Ranking variants of a nanobody against a Sphingomonas DUF6894 protein

The starting design was a 116-residue nanobody modelled against a DUF6894 domain-containing protein from Sphingomonas. Its CDR2 lay against a target helix, while CDR3 covered the end of that helix and a nearby loop. All structures and binding effects here were predicted by computation, not measured in experiments.

Target sequence: MQRYFFNVRDGASYLDAVGQEFASLADARAAAVRYAADVMRDETAALLSGEDWRVELVNEHGTIVFSIVVFTFAP

Starting nanobody: QLQLVESGGGLVQAGGSMRLSCAASGTISSYDVGWHRQAPGKQRELVAKIYKGFITYDDSVKGRFTISRDNTKNTVYLQMNSLKVEDTAVYYCAALRLLRPDEKYWGQGTQVTVSS

Computed backbone of the complex, before any changes:
């Protein structure tokens, strides 16, 4: 088991101070994808405002090992 | 504005159990909700948090505390088992939206006292 942190950034930062343990990096990546999907579902108004944002998966050494970056554009 | 009210605190003997409740004035399903505690002379620390199916515990409470949420009641619970004197603190409920983390809402806190 290793600990991974799900940080959310969009200009301001929400840093995950506690993290969550996963049996593998693959499991942590899959969780990050689901987490980003839930945030997108819940934050419709923020997404319509056009701010780019991301979920960063950080290991216990402080290294970003996976990122999901979300961009929106209005023509 | 979201209002949070904690309840369920009190006096309990070491080894005992207690359940805290955090009742919200509105829909809480889209919030990251956490329990924090502050012991005398210490800084407030995150104990557990829940966002959808994502649950996180501080190492000091892992295996002893369980956070859960009832969206139909807009309430988040903290079940505390195998309580230790070191768990004595004021427990606060907090809620935030992940893309608006600076708009965090806090309850007034509930005292938990664990006697030996």

Residues are numbered sequentially along each chain, without an antibody scheme. In CDR2, Tyr51, Lys52 and Phe54 met the target helix between Ala31 and Asp42. In CDR3, Leu98 and Pro101 rested on target Tyr14, Arg97 paired with target Glu43, and Leu99 reached target Val39 and Trp53. Framework residues Asp59 and Lys62 added salt bridges to target Arg3 and Glu21. Each candidate was made from, and compared with, the best design so far, called the incumbent.

With Phe54Val in place, the target was predicted to be engaged less well than by the incumbent. This CDR2 phenylalanine had packed against target Phe6, Ala31, Arg34 and Tyr35, whereas the valine variant could not be placed reliably. A short side chain probably could not cover the surface that the ring had spanned. Phe54 stayed.

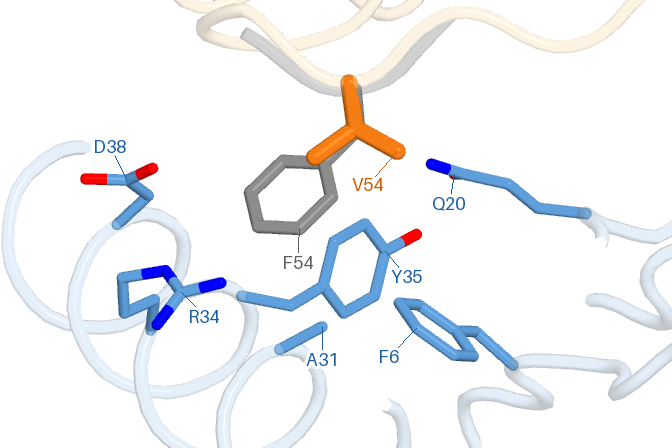
Phe54Val is overlaid on the earlier pose, with the old side chain gray, the new one orange and target residues, including Phe6 and Tyr35, blue. The close-ups each come from a single predicted structure, whose polar contacts are dashed; the text follows the consensus of the predictions, so the two can differ.

Applied to the incumbent, Ser29Asn was roughly neutral for predicted binding. Serine and asparagine alike only grazed target Asp42 from CDR1, so exchanging these small polar residues apparently had little to act on. The starting design remained the incumbent.

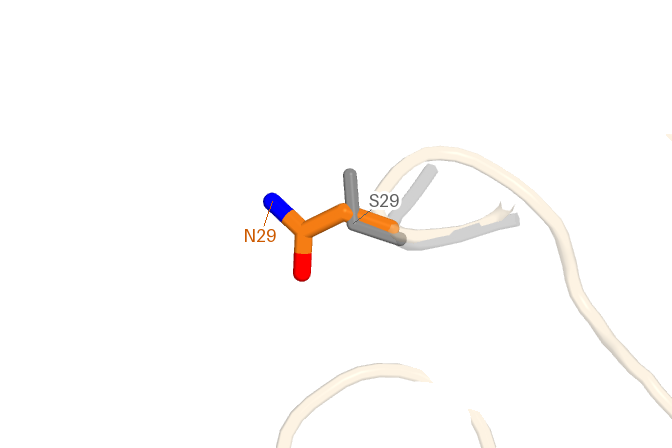
Ser29Asn is shown with no target residue near enough to be drawn.

As far as modelled binding went, Thr56Leu was beneficial. In CDR2, threonine had touched target Val18, and leucine reached target Gln20 as well. Elsewhere, binder Phe54 lost contact with target Phe6, and binder Leu99 with target Ala46. Either the added packing or the removal of threonine's polar, beta-branched side chain may have helped. Leu56 was carried forward.

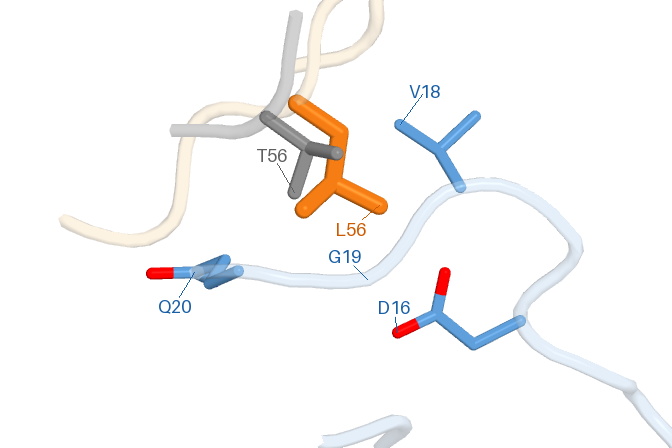
Thr56Leu is shown beside target Asp16, Val18, Gly19 and Gln20.

Next came Leu96Ile in CDR3. It hurt predicted binding badly. Leucine had leaned on target Tyr14, but no dependable pose emerged with isoleucine. The two residues are the same size and differ in where they branch, and the contacts did not explain so large a drop. The mutation was set aside.

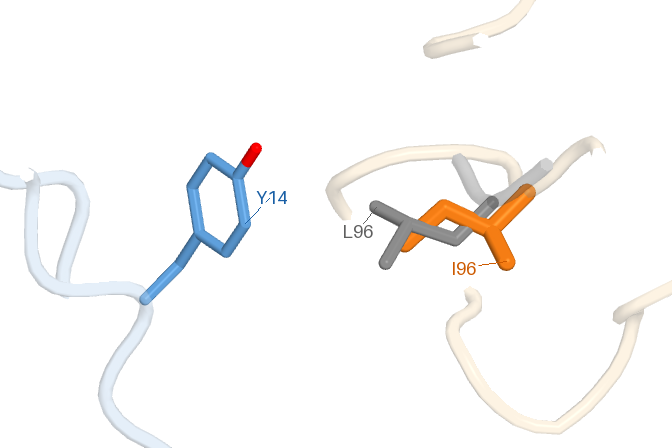
Leu96Ile is shown beside target Tyr14.

Computed binding by the Tyr51Phe variant trailed far behind that of the incumbent. The CDR2 tyrosine had packed against target Tyr35, Asp38 and Val39, with hydrogen bonds to Asp42 and the backbone of Asp38 and Val39. With phenylalanine, the nanobody's placement became uncertain. Since only the hydroxyl was removed, its hydrogen bonds probably helped anchor CDR2 on the helix. Tyr51 was retained.

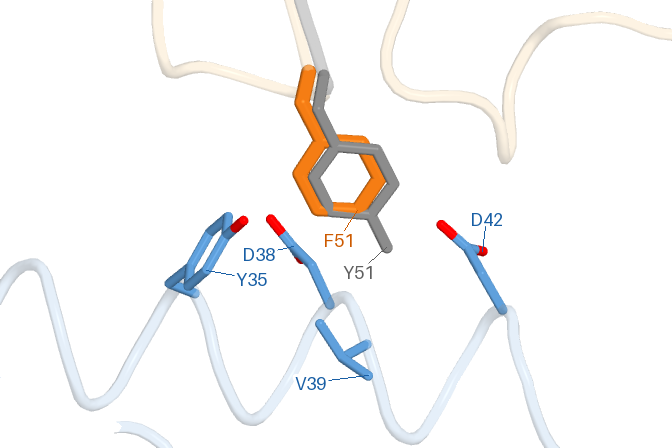
Tyr51Phe is shown with target Tyr35, Asp38, Val39 and Asp42.

The Leu98Pro variant was expected to bind the target more tightly than the incumbent. Leucine had lain against target Tyr14 and Tyr35, while proline settled on target Val39. Binder Asp32 gained packing against target Tyr14, and binder Ser30 lost a hydrogen bond to target Asp42. A more compact nonpolar residue may have let CDR3 sit more comfortably. This candidate became the incumbent.

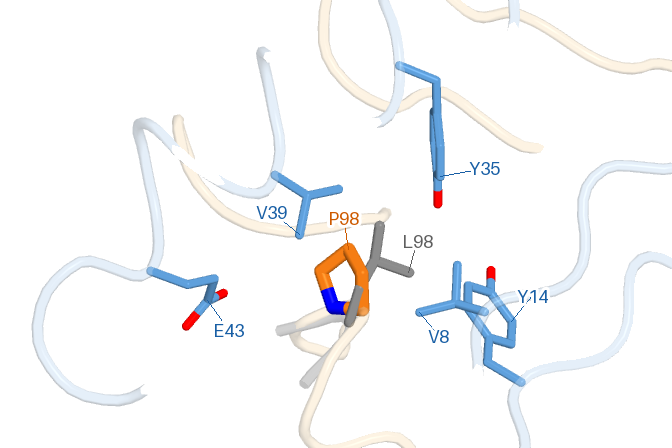
Leu98Pro is shown among target Val8, Tyr14, Tyr35, Val39 and Glu43.

With Lys52His/Gly53Glu in CDR2, the target was engaged better in the model than by the incumbent. Histidine kept lysine's packing against target Asp38 and replaced its salt bridge to target Asp42 with a hydrogen bond. Where glycine had made no lasting contact, glutamate packed against target Arg34 and formed a salt bridge with it, though close to the like-charged Asp38. Binder Pro98 gained contact with target Tyr14, while binder Arg100 lost salt bridges to target Asp10 and Glu51. The new charge pair was a plausible benefit, but neither mutation was tested alone. Both were carried forward.

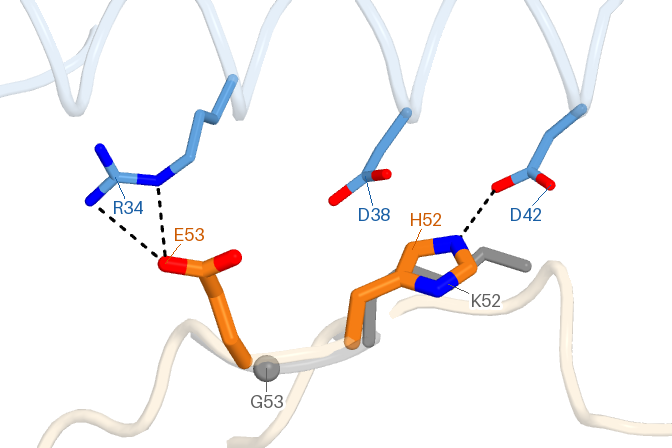
Lys52His/Gly53Glu is shown with target Arg34, Asp38 and Asp42.

Applied to the incumbent, Phe54Tyr/Pro98Phe strongly disfavored predicted binding. Binder Phe54 had occupied the patch around target Phe6 and Ala31, and binder Pro98 had touched target Tyr14 and Val39. Adding a hydroxyl in CDR2 and a bulky ring in CDR3 left no trustworthy pose. This candidate could not separate the two effects, and it was dropped.

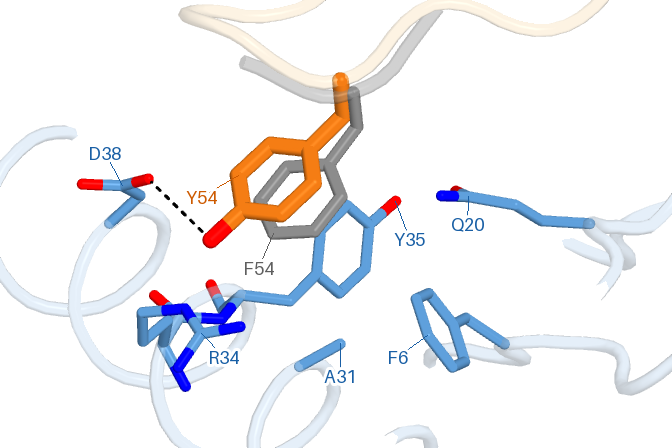
The Phe54Tyr mutation of the pair is shown near target Phe6, Ala31, Arg34 and Tyr35.

As far as computed binding went, Ser30Lys/Pro98Gln was detrimental. In CDR1, lysine lay against target Asp42 as serine had, without forming a salt bridge. In CDR3, glutamine gave up proline's contact with target Tyr14, hydrogen-bonded to target Tyr35 and packed against target Val39 and Glu43. Binder Asp32 and Lys49 also lost their hydrogen bonds to Tyr14. A looser hold on that tyrosine may explain the result, although neither mutation could be blamed individually. Neither was kept.

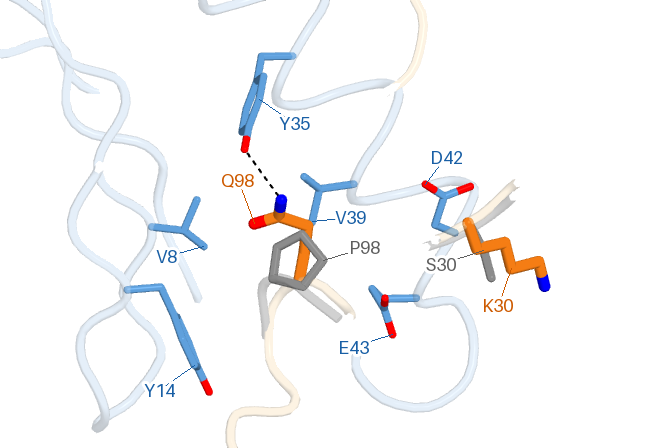
Ser30Lys/Pro98Gln is shown with target residues including Tyr14, Tyr35, Val39 and Asp42.

Phe54Tyr was then considered alone. It greatly weakened predicted binding. The tyrosine still lay against target Arg34 and Tyr35 and added a hydrogen bond to the latter's backbone, but the contacts with target Phe6 and Ala31 vanished. Binder Glu53 also stopped packing against Arg34. The hydroxyl seemingly kept the ring from the nonpolar part of its site, a cost the new bond did not repay. This mutation could have sufficed to sink the earlier pair with Pro98Phe. Phe54 stayed.

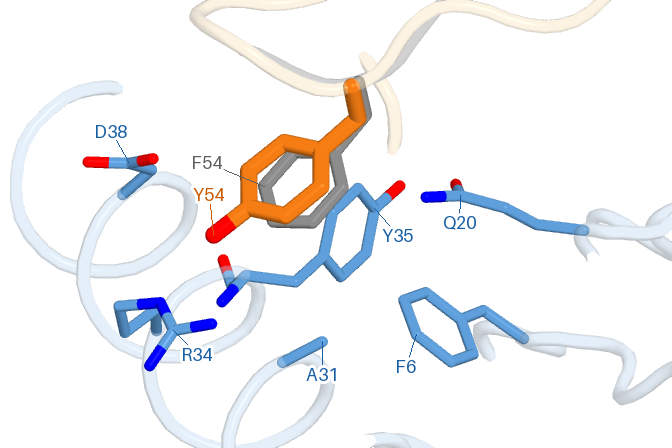
Phe54Tyr is shown near target Phe6, Ala31, Arg34 and Tyr35.

Modelled binding by the Ser30Thr/Tyr51Arg variant fell far short of the incumbent's. Binder Ser30 had touched target Asp42 and binder Tyr51 had been hydrogen-bonded to the helix, but the variant had no reliable placement. Loss of the tyrosine was the likelier cause, given Tyr51Phe, though the pairing left this unproven. The incumbent stood.

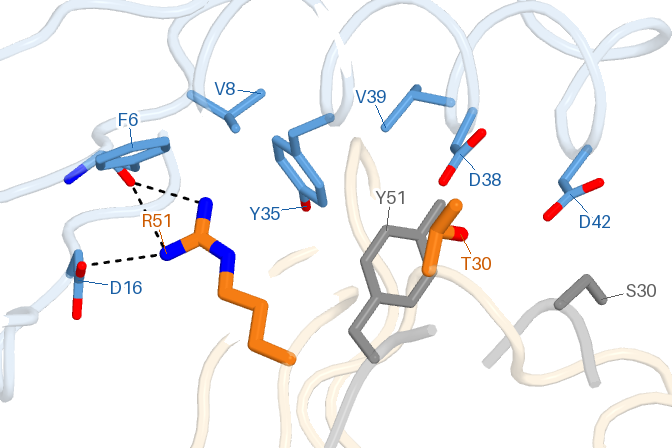
Ser30Thr/Tyr51Arg is shown with target residues including Tyr35, Asp38, Val39 and Asp42.

The Leu96Ile variant, remade from the current incumbent, was expected to bind about as tightly as its parent. Isoleucine kept leucine's contact with target Tyr14. Binder Leu46 and Pro98 gained packing against target Val18 and Val8, respectively, and binder Arg100 paired with target Glu51, all without a clear benefit. The mutation was not adopted, but its much milder result suggested that its effect depended on the surrounding sequence, perhaps on nearby Pro98.

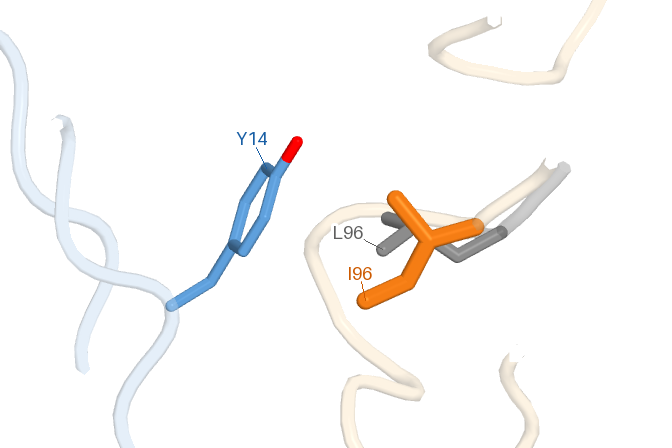
Leu96Ile is shown next to target Tyr14.

With Pro98Val in place, the target was predicted to be engaged about as well as by the incumbent. Valine kept the contact with target Val39 and exchanged target Tyr14 for Val8. Among the shifts elsewhere, binder Arg100 paired with target Asp10 and binder Pro101 left target Ala12. Compact, nonpolar character thus seemed more important at this CDR3 position than proline's backbone constraint. Pro98 remained.

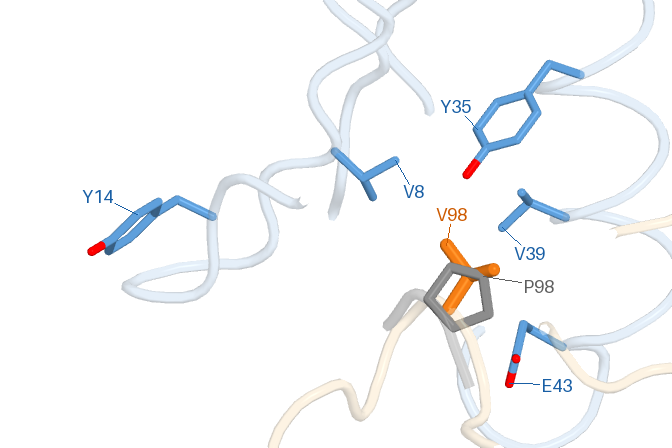
Pro98Val is shown among target Val8, Tyr14, Tyr35, Val39 and Glu43.

Applied to the incumbent, Leu96Val favored binding in the model. Valine touched target Tyr14 as leucine had, and the differences appeared further along CDR3. Binder Arg100 gained salt bridges to target Asp10 and Glu51, and binder Pro101 reached target Ser13, while binder Arg97 lost packing against target Glu43. Being smaller than leucine or isoleucine, valine may have given the loop room to settle. Val96 joined the incumbent.

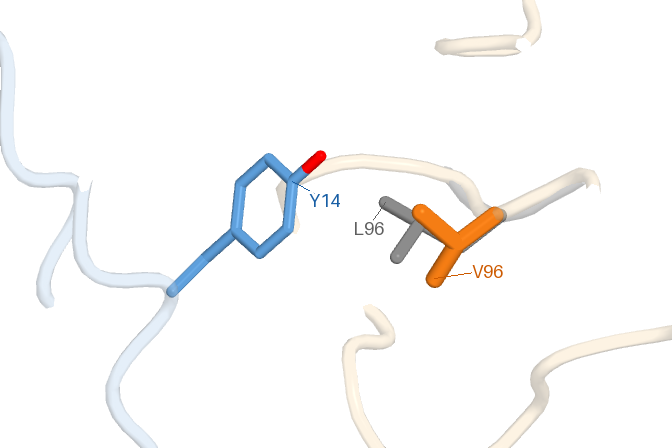
Leu96Val is shown beside target Tyr14.

The next mutation was His52Gln in CDR2. It hurt predicted binding severely. Like histidine, glutamine packed against target Asp38 and hydrogen-bonded to target Asp42, so its own contacts did not explain the drop. However, binder Asp32, Glu53 and Pro101 lost packing against target Tyr14, Arg34 and Ala12, respectively, hinting at a wider change in fit. His52 was retained.

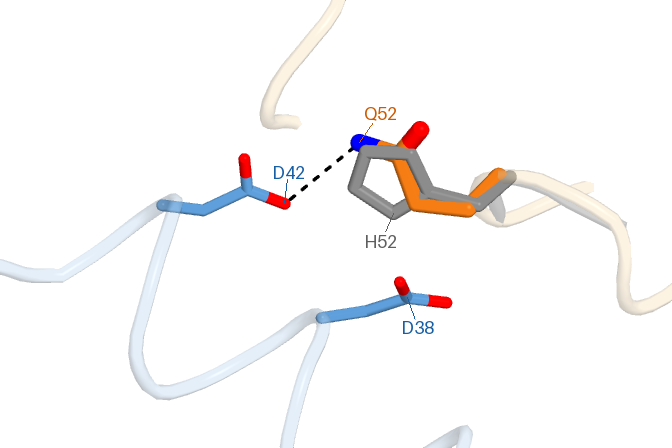
His52Gln is shown with target Asp38 and Asp42.

Predicted binding by the Leu56Gly variant surpassed that of the incumbent. Leucine had rested on target Val18 and Gln20, whereas glycine merely brushed Val18 and Gly19. Nearby in CDR2, Lys49 traded its hydrogen bond to target Tyr14 for a salt bridge to target Asp16 and packing against Val18. Binder Glu53 no longer sat close to target Asp38, although binder Arg97 lost its salt bridge to target Glu43. Removing the side chain may have let its neighbors make better contacts. Gly56 was carried forward.

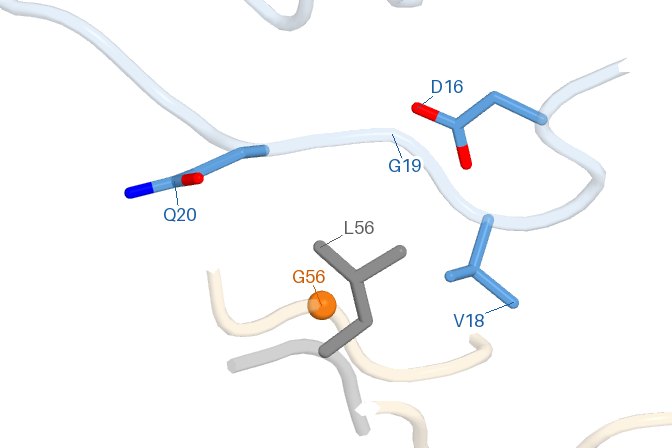
Leu56Gly is shown beside target Asp16, Val18, Gly19 and Gln20.

The Gly56Met/Arg97Tyr variant was expected to bind far more weakly than the incumbent. Methionine spread over target Asp16, Val18, Gly19 and Gln20, and binder Lys49 lost its packing against Val18. In CDR3, tyrosine lay against target Glu43 as arginine had, but without a complementary charge. Either crowding in CDR2 or the lost charge could have been responsible. Both mutations were discarded.

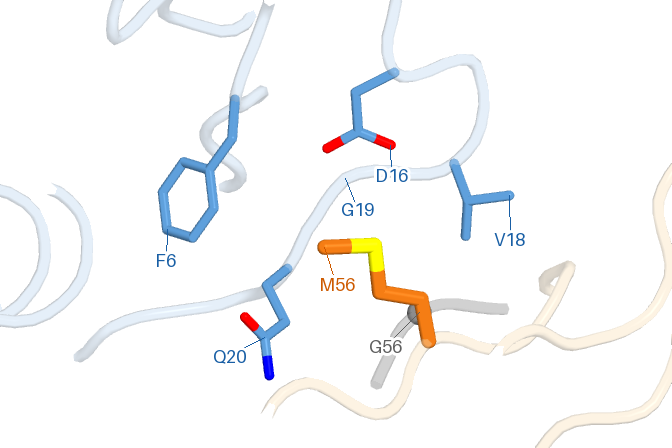
The Gly56Met mutation of the pair is shown with target Asp16, Val18, Gly19 and Gln20.

With Pro101Leu in CDR3, the target was engaged about as well in the model as by the incumbent. Proline had touched target Ser13 and Tyr14, and leucine kept only Tyr14, while binder Leu99 gained target Val8. Either nonpolar side chain appeared adequate against the tyrosine. Pro101 stayed.

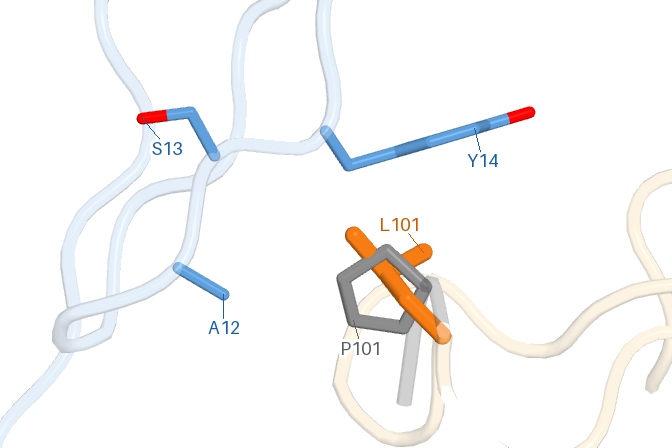
Pro101Leu is shown beside target Ala12, Ser13 and Tyr14.

As far as predicted binding went, Ser30Gly was essentially neutral. The CDR1 serine had rested against target Asp42, which glycine scarcely reached, suggesting that this contact contributed little. The incumbent was unchanged.

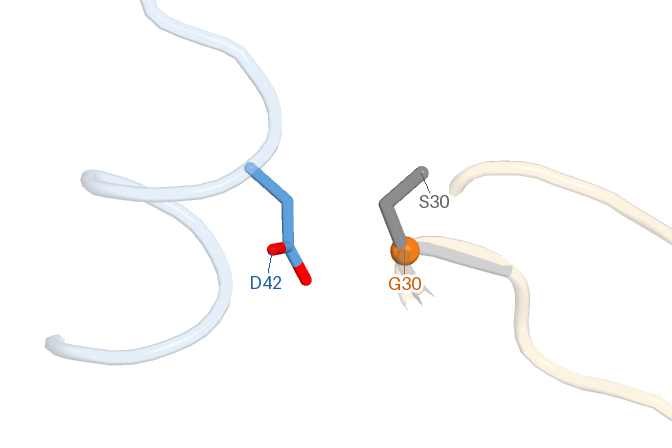
Ser30Gly is shown beside target Asp42.

The best design overall was therefore the Leu56Gly candidate, which differed from the start by Lys52His/Gly53Glu/Thr56Gly/Leu96Val/Leu98Pro. It ranked far above the starting nanobody in predicted binding, and its interface was modelled with confidence.

Final nanobody: QLQLVESGGGLVQAGGSMRLSCAASGTISSYDVGWHRQAPGKQRELVAKIYHEFIGYDDSVKGRFTISRDNTKNTVYLQMNSLKVEDTAVYYCAAVRPLRPDEKYWGQGTQVTVSS

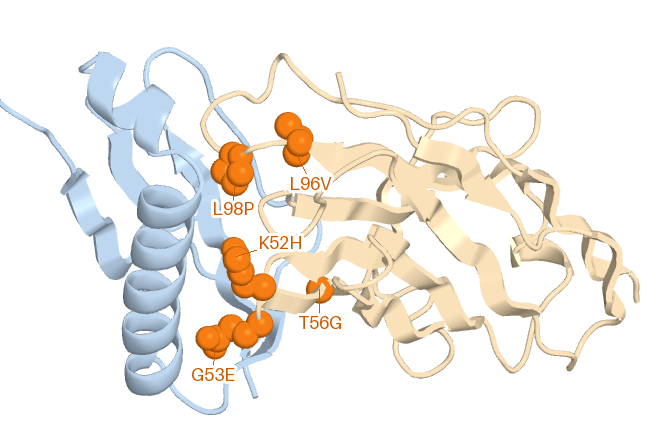
The whole final complex is shown with the target pale blue, the nanobody pale orange and the side chains that differ from the start as orange spheres.

Against this target, the predictions favored aromatic anchors in CDR2 with distinct chemistry. Binder Tyr51 offered a hydroxyl to the helix around target Asp38, Val39 and Asp42, while binder Phe54 offered a plain ring to target Phe6, Ala31, Arg34 and Tyr35. Between them, binder His52 and Glu53 were favored as a pair, facing target Asp42 and Arg34. Glycine did best at binder position 56, with binder Lys49 reaching target Asp16 and Val18. In CDR3, the predictions preferred compact nonpolar residues: valine at 96 against target Tyr14, and proline or valine at 98 against target Val39. Binder Leu99, which covered target Val39, Ala46 and Trp53, was never varied.

The predictions argued against removing the hydroxyl of binder Tyr51, shrinking Phe54 or adding a hydroxyl to it, and replacing His52 with glutamine. Methionine at binder position 56, tyrosine at 97, and glutamine or phenylalanine at 98 appeared only in losing pairs, so the case against each was less certain. Binder positions 29, 30 and 101 tolerated the single mutations tried, without any clear gain in predicted binding.